The target was antibiotic biosynthesis monooxygenase from Actinomycetota: MAFVVAATWRAVPGAEERIAKIIELLTPLSRAEEKVLFFQGQVDPDEPGTFLLYEQYADASGYADHRDTPHFRQYVLGEAIPQLASREVRTFHTIDPR

The starting antibody Fv, numbered sequentially along each chain, was: VH: EVQLVQSGAEVKKPGESLKISCKGSGYTFTKHFLGWVRQMPGKGLEWMGDIYPKANIATYSEKFKVQVTISADKSISTAYLQWSSLKASDTAMYYCARNGYFEDKIYFTVLDYWGQGTLVTVSS VL: DIVMTQTPLSLSVTPGQPASISCRSSQSLVFVNGNNALHWYLQKPGQSPQLLIYKVSDRFSGVPDRFSGSGSGTDFTLKISRVEAEDVGVYYCSQSFQTPYTFGQGTKVEIK

However plausible they look, the structures and binding effects below were all computed, not measured.

The first mutant, heavy-chain Y107→R with light-chain F97→S, came out behind the starting baseline in predicted affinity. The tyrosine, in CDR-H3, had rested against target R73 and L77. Arginine made a backbone hydrogen bond with R73, but gave up L77 and brought two positive charges together. In CDR-L3, serine lost the phenylalanine's contact with target Q83, and contacts elsewhere to target Q74, P82 and Q83 dropped out too. Repulsion and lost packing could both have contributed.

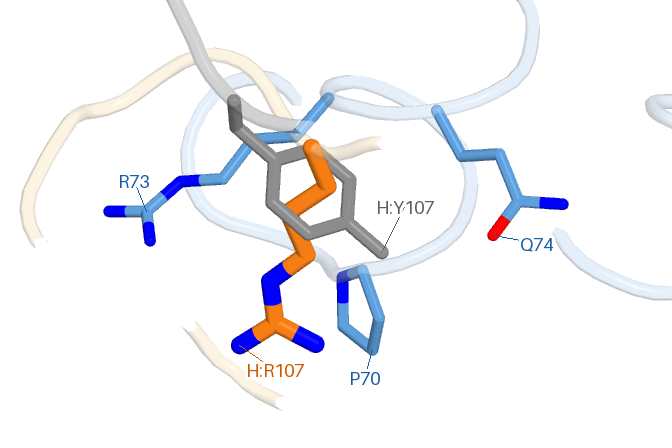
Heavy-chain Y107→R near target P70, R73 and Q74, with the old binder overlaid on the new pose (old side chain gray, new one orange, target residues blue). Here and below, any dashes link polar atoms that lie close in one sampled model; the description keeps to bonds found in a majority of the models.

Swapping light-chain V32→I and F97→Y was predicted to be detrimental to binding. Isoleucine, in CDR-L1, kept valine's packing and backbone hydrogen bond with target P82 and also reached target V12. Tyrosine traded the phenylalanine's packing against target Q83 for hydrogen bonds with Q83 and R18. That trade looked the likelier cost, since a polar group must shed water to enter an interface, but the swaps were not tested separately.

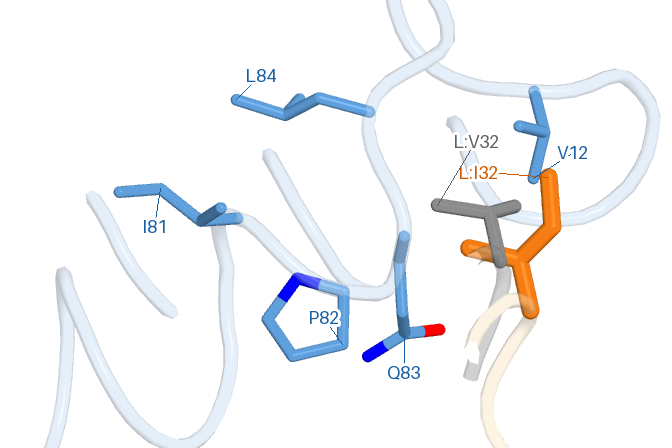
Light-chain V32→I beside target V12, P82 and Q83.

With heavy-chain E103→Y and Y107→L, modelled engagement with the target faded. Position 103, in CDR-H3, made no lasting contact as either residue, and leucine touched the same target R73 and L77 that tyrosine had. The contacts did not explain the loss, though a flat ring may cover that stretch of helix better than a branched side chain.

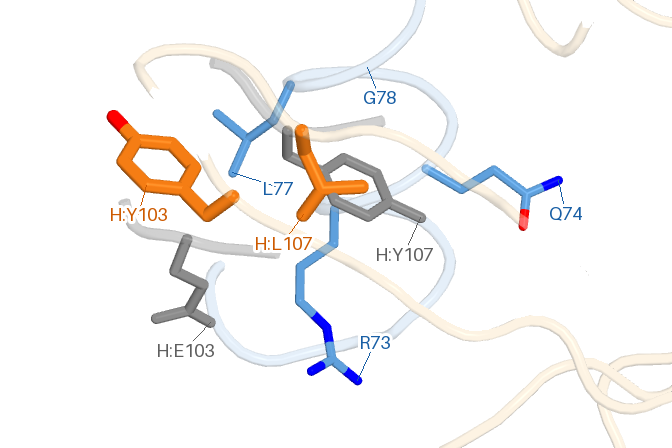
Heavy-chain Y107→L and E103→Y with target R73, Q74, L77 and G78.

For heavy-chain F33→Y plus Y107→F, the computed result was a large loss of binding relative to the baseline. F33, in CDR-H1, had nestled among target L29, P70, H71, Q74 and Y75, while Y107 covered target R73 and L77. The mutant could not be placed reliably, so its contacts were unknown. An added hydroxyl might fit poorly in the enclosed site at 33, although removing one at 107 could also have mattered.

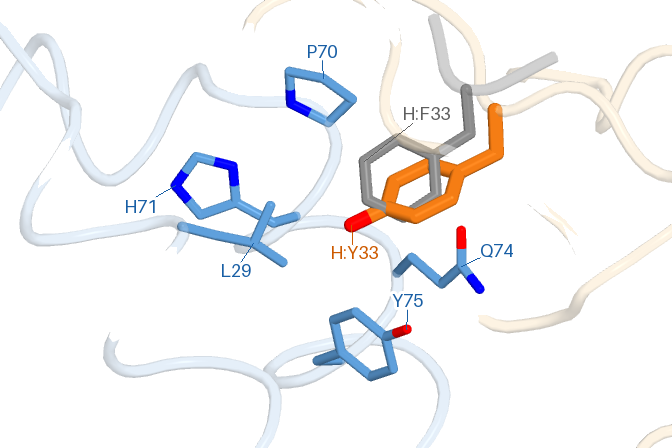
Heavy-chain F33→Y among target L29, P70, H71, Q74 and Y75.

The predicted affinity of the heavy-chain K31→L and I57→A mutant fell far behind the baseline. K31, in CDR-H1, had formed a salt bridge with target D68, and I57, in CDR-H2, had leaned on target P28 and L29. No trustworthy complex emerged, but leucine cannot pair with a charge and alanine offers much less hydrophobic surface, so either swap could have removed an anchor.

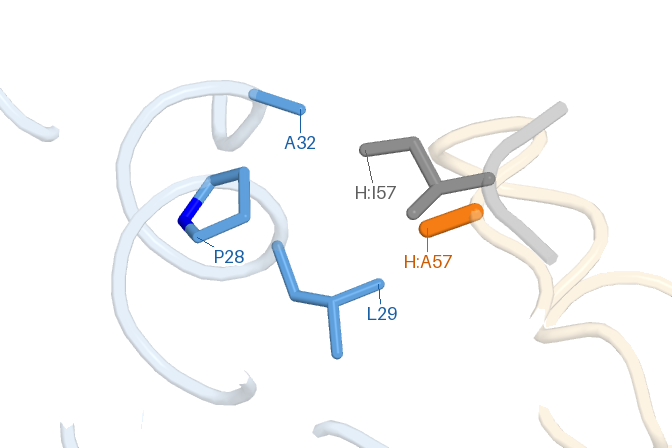
Heavy-chain I57→A, overlaid on the earlier pose, by target P28, L29 and A32.

Heavy-chain Y101→R together with light-chain N33→D was strongly detrimental to predicted binding. The CDR-H3 tyrosine had lain against target P70 and R73, whereas the CDR-L1 asparagine only grazed target P82. The mutant's position on the target was uncertain, which left repulsion between the new arginine and target R73 as just a reasonable guess.

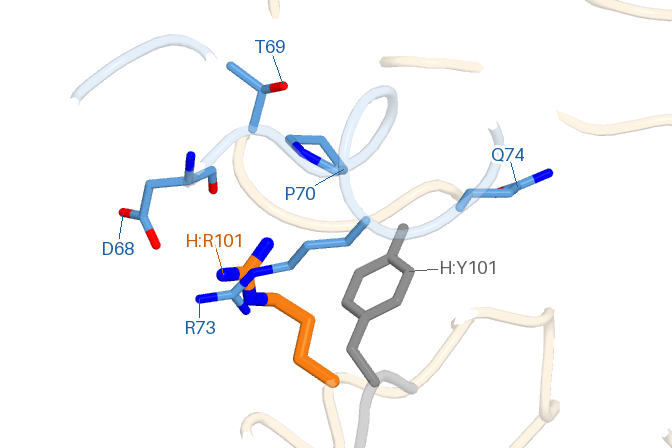
Heavy-chain Y101→R, overlaid on the earlier pose, near target D68, P70 and R73.

Engagement was predicted to intensify with heavy-chain N99→K and light-chain Y101→W, and this mutant became the baseline. Lysine, in CDR-H3, preserved asparagine's hydrogen bond to target Q74. Tryptophan, in CDR-L3, gave up tyrosine's hydrogen bonds to target Q74 and E79 and merely brushed both. The gain was therefore not evident from the contacts, and neither swap could be credited alone.

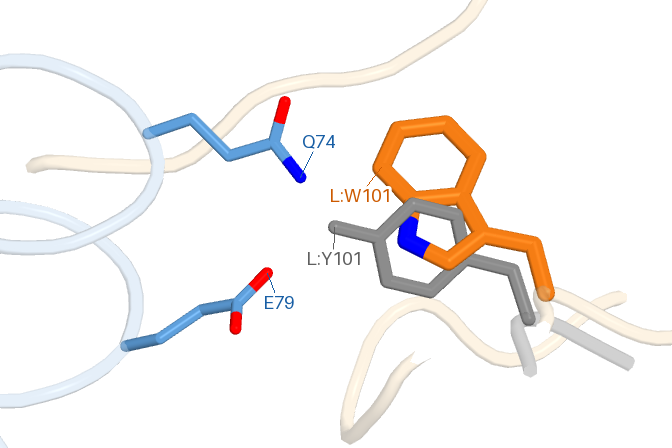
Light-chain Y101→W with target Q74 and E79.

Heavy-chain T109→F with light-chain N33→G gave a loss in computed binding against that new baseline. The CDR-H3 ring kept threonine's contact with target Q74 and added R73, while glycine lost asparagine's faint touch on target P82. Light-chain T99 picked up target L25, Q74 and E79, but light-chain F31 let go of target Q83 and light-chain V32 of target V12. The interface seemed to have shifted at the expense of CDR-L1.

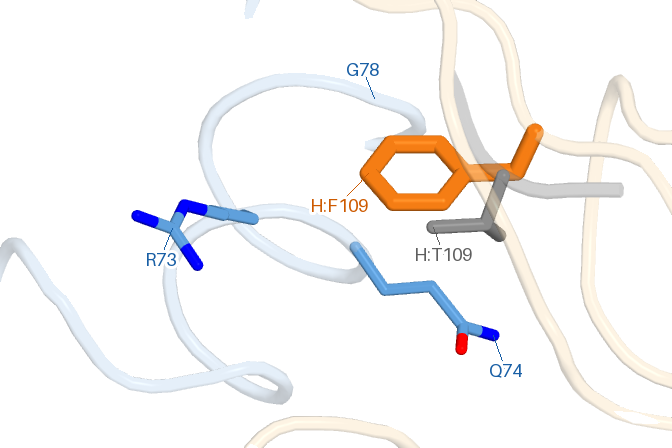
Heavy-chain T109→F beside target R73, Q74 and G78.

The mutant carrying heavy-chain E103→T and light-chain V30→T came out ahead in predicted affinity, and both swaps were kept. The glutamate had only skimmed target R73, and its replacement made no stable contact. Light-chain position 30, in CDR-L1, had none before or after. An indirect effect on loop shape was possible, but the contacts offered no explanation.

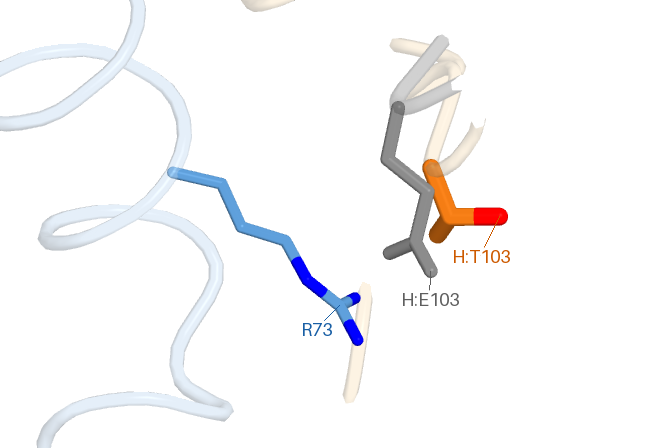
Heavy-chain E103→T and target R73.

For modelled binding, heavy-chain Y101→W with light-chain F31→L was detrimental. Tryptophan sat against target R73 just as tyrosine had, gaining no new partner for its bulk. In CDR-L1, phenylalanine had spanned target E79, P82 and Q83, whereas leucine reached only P82. That shrunken footprint was the more likely cause.

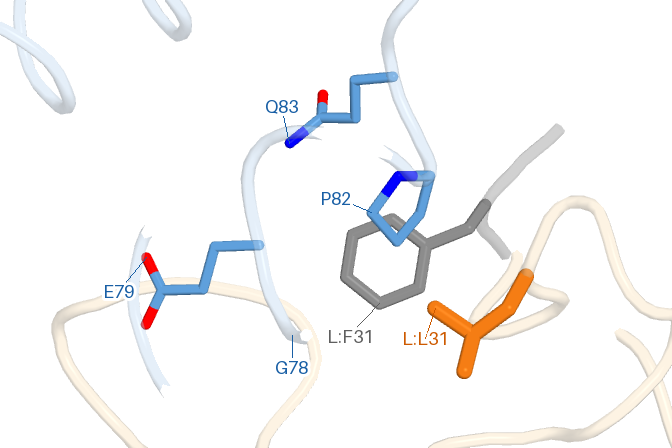
Light-chain F31→L near target E79, P82 and Q83.

Predicted engagement faded sharply with heavy-chain K99→T and light-chain F97→D. The short threonine lost lysine's hydrogen bond to target Q74. Aspartate lost the ring's packing against target R18 and ended up just touching target E79, another acid. Light-chain F31 also came away from target E79, P82 and Q83. New contacts from light-chain T30 and T99 apparently did not make up for so much lost aromatic packing and the missing bond.

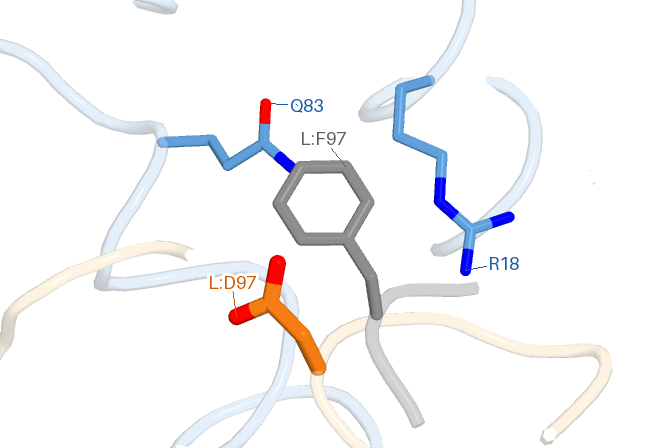
Light-chain F97→D with target R18 and Q83.

Combining heavy-chain Y101→E with light-chain T30→L and V32→I produced a predicted gain in binding, and all three entered the baseline. Glutamate still lay along target R73, as tyrosine had, and now formed a salt bridge with it. Position 30 remained without a steady partner. Isoleucine held valine's contacts with target V12 and P82, including the backbone hydrogen bond, but not Q83. The charge pair was the most appealing explanation, and fitted the earlier loss with arginine at heavy-chain 101, though no mutant isolated it.

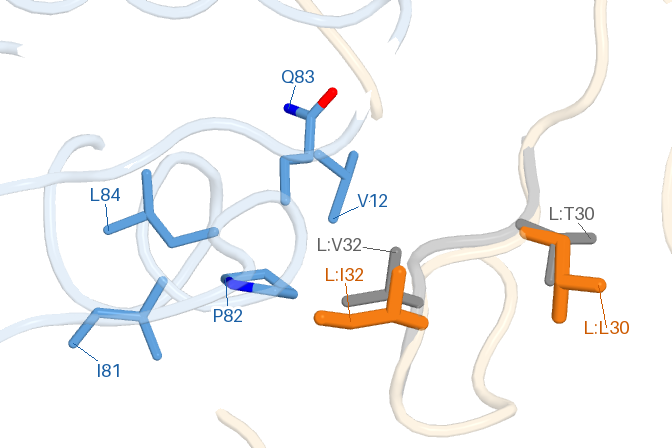
Light-chain V32→I and T30→L near target V12, P82 and Q83.

Set against this baseline, light-chain F31→Y with Q98→Y came out behind in computed affinity. Tyrosine at 31 retained the packing with target P82 and Q83 and added a hydrogen bond to the backbone of target G78. At 98, in CDR-L3, glutamine's hydrogen bond to target R18 gave way to packing against R18 and K21. Losing that bond, or burying a hydroxyl at 31, may have outweighed the additions.

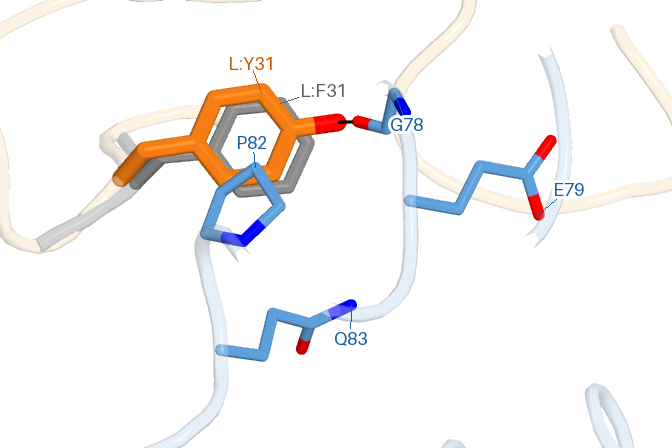
Light-chain F31→Y beside target G78, P82 and Q83.

The triple swap of heavy-chain Y107→E, light-chain F31→N and light-chain T99→W was predicted to be highly detrimental. Glutamate lost tyrosine's hold on target R73, L77 and G78, so an acid here did not find R73 as the one at heavy-chain 101 had. Asparagine kept target P82 but not Q83. Tryptophan maintained threonine's contact with target L25 and added a backbone hydrogen bond to R18, while light-chain I32 and F97 lost target V12 and R18, respectively. Removing two well-seated rings probably did much of the damage.

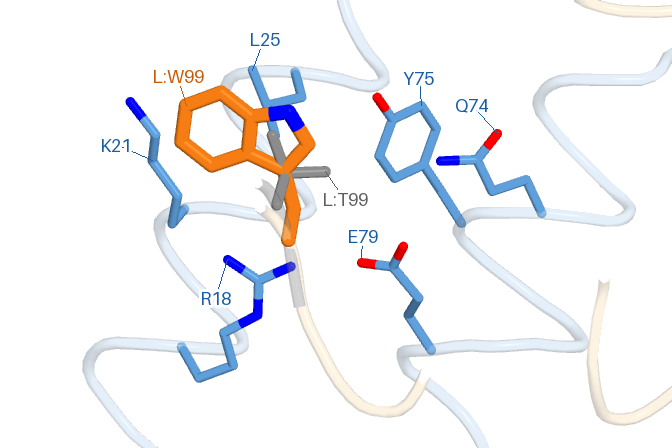
Light-chain T99→W among target R18, K21, L25 and E79.

With light-chain F31→N and F97→L, expected engagement dropped steeply. Asparagine again touched only target P82, and leucine also settled on P82 instead of the ring's partners, target R18 and Q83. Light-chain T99 gained hydrogen bonds to target R18 and E79, but these seemed a poor substitute for two aromatic side chains around Q83.

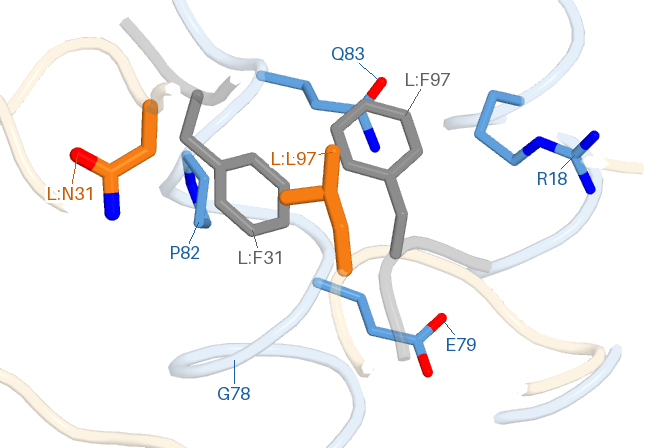
Light-chain F97→L and F31→N with target R18, P82 and Q83.

Heavy-chain Y52→K paired with light-chain F97→L resulted in a large loss of predicted binding. The CDR-H2 tyrosine had covered target L29, P70 and H71, and the phenylalanine had bridged target R18 and Q83. The mutant had no dependable binding geometry to inspect. A flexible, charged lysine would plausibly suit the leucine and proline patch badly, but the light-chain swap had already appeared in another large loss.

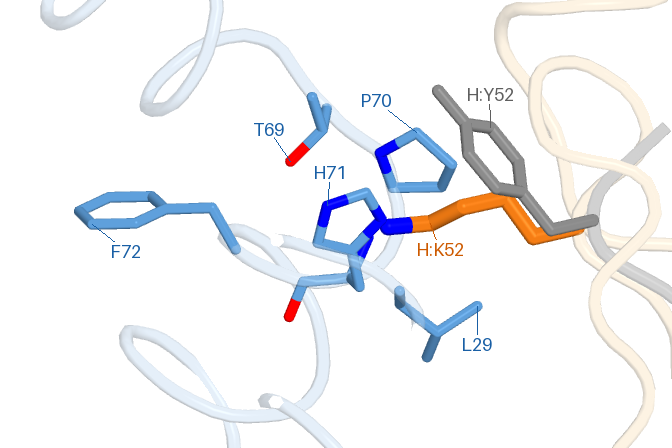
Heavy-chain Y52→K, overlaid on the earlier pose, by target L29, P70 and H71.

The modelled affinity of heavy-chain Y107→G with light-chain F97→M trailed the baseline by a wide margin. Glycine scarcely reached target R73, L77 and G78, where tyrosine had packed, and it may also have loosened CDR-H3. Methionine made only glancing contact with target R18, E79 and Q83. Both chains thus lost a ring's packing at once, which likely accounted for the size of the drop.

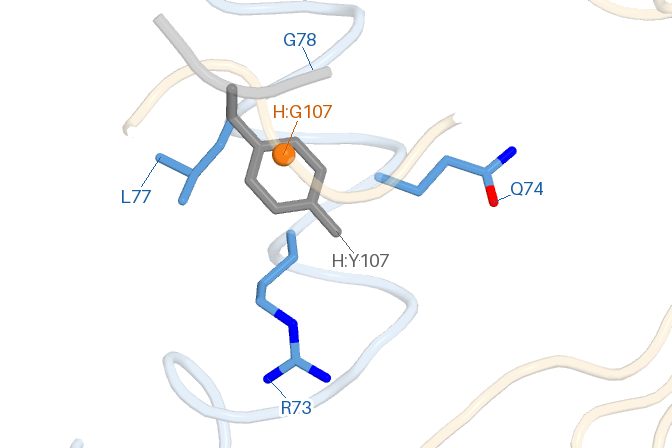
Heavy-chain Y107→G near target R73, L77 and G78.

Heavy-chain I57→M with light-chain Q98→L was detrimental to computed binding. Methionine extended isoleucine's contact with target L29 to P28 and A32, and heavy-chain A55 also met A32. Leucine rested against target R18 but could not keep glutamine's hydrogen bond. Both replacements at light-chain 98 lost that bond and both mutants fell behind, suggesting that it mattered, although each came with another swap.

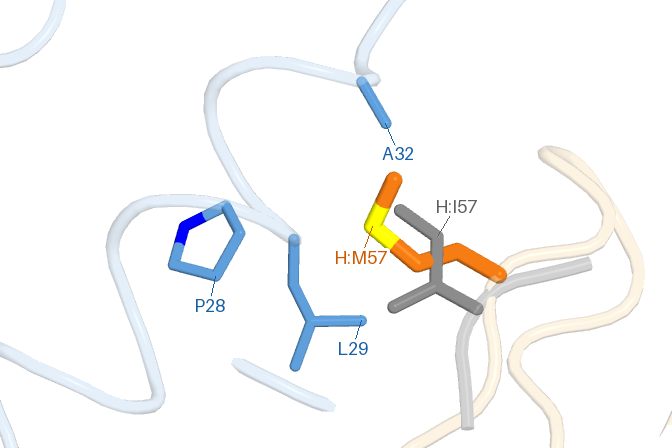
Heavy-chain I57→M beside target P28, L29 and A32.

The best design overall carried heavy-chain N99→K, Y101→E and E103→T with light-chain V30→L (by way of threonine), V32→I and Y101→W. It was predicted to bind far better than the start, with a confidently modelled interface.

Its sequence was: VH: EVQLVQSGAEVKKPGESLKISCKGSGYTFTKHFLGWVRQMPGKGLEWMGDIYPKANIATYSEKFKVQVTISADKSISTAYLQWSSLKASDTAMYYCARKGEFTDKIYFTVLDYWGQGTLVTVSS VL: DIVMTQTPLSLSVTPGQPASISCRSSQSLLFINGNNALHWYLQKPGQSPQLLIYKVSDRFSGVPDRFSGSGSGTDFTLKISRVEAEDVGVYYCSQSFQTPWTFGQGTKVEIK

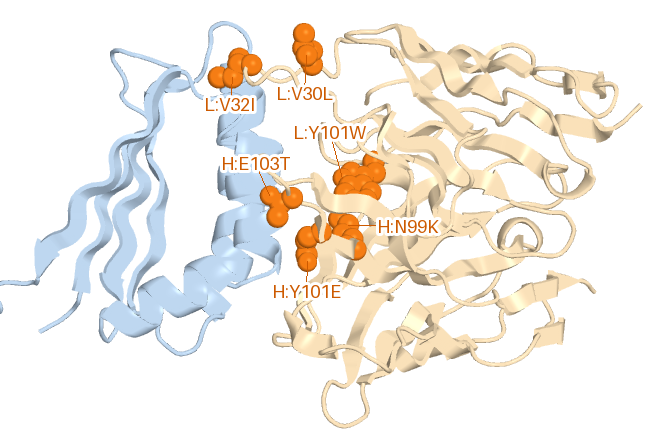
The whole final complex, with the target pale blue, the binder pale orange and side chains that differ from the start as orange spheres.

Taken together, the predictions favored a binder that laid aromatic rings along the target's helical face and the adjoining loop. Heavy-chain F33 and Y52 covered the patch around target L29, P70 and H71, helped by the hydrophobic heavy-chain I57, and heavy-chain Y107 covered target R73, L77 and G78. Light-chain F31 and F97 shared target Q83 and extended to P82 and R18, respectively. Smaller branched residues filled in, with light-chain I32 at target V12 and P82, light-chain T99 at target L25 and heavy-chain T109 at target Q74.

Around those rings, the predictions favored matched polar partners: a positive charge at heavy-chain 31 for target D68, a negative one at heavy-chain 101 for target R73, a hydrogen-bond donor with enough reach at heavy-chain 99 for target Q74, and glutamine at light-chain 98 for target R18. They disfavored arginine near target R73, smaller or charged replacements for heavy-chain Y52 and Y107 or light-chain F31 and F97, and added hydroxyls on the three interface phenylalanines. Extra contacts did not reliably compensate for disturbing existing ones. Because every mutant combined swaps, these preferences were best supported where the pattern recurred, at heavy-chain 107 and light-chain 31 and 97.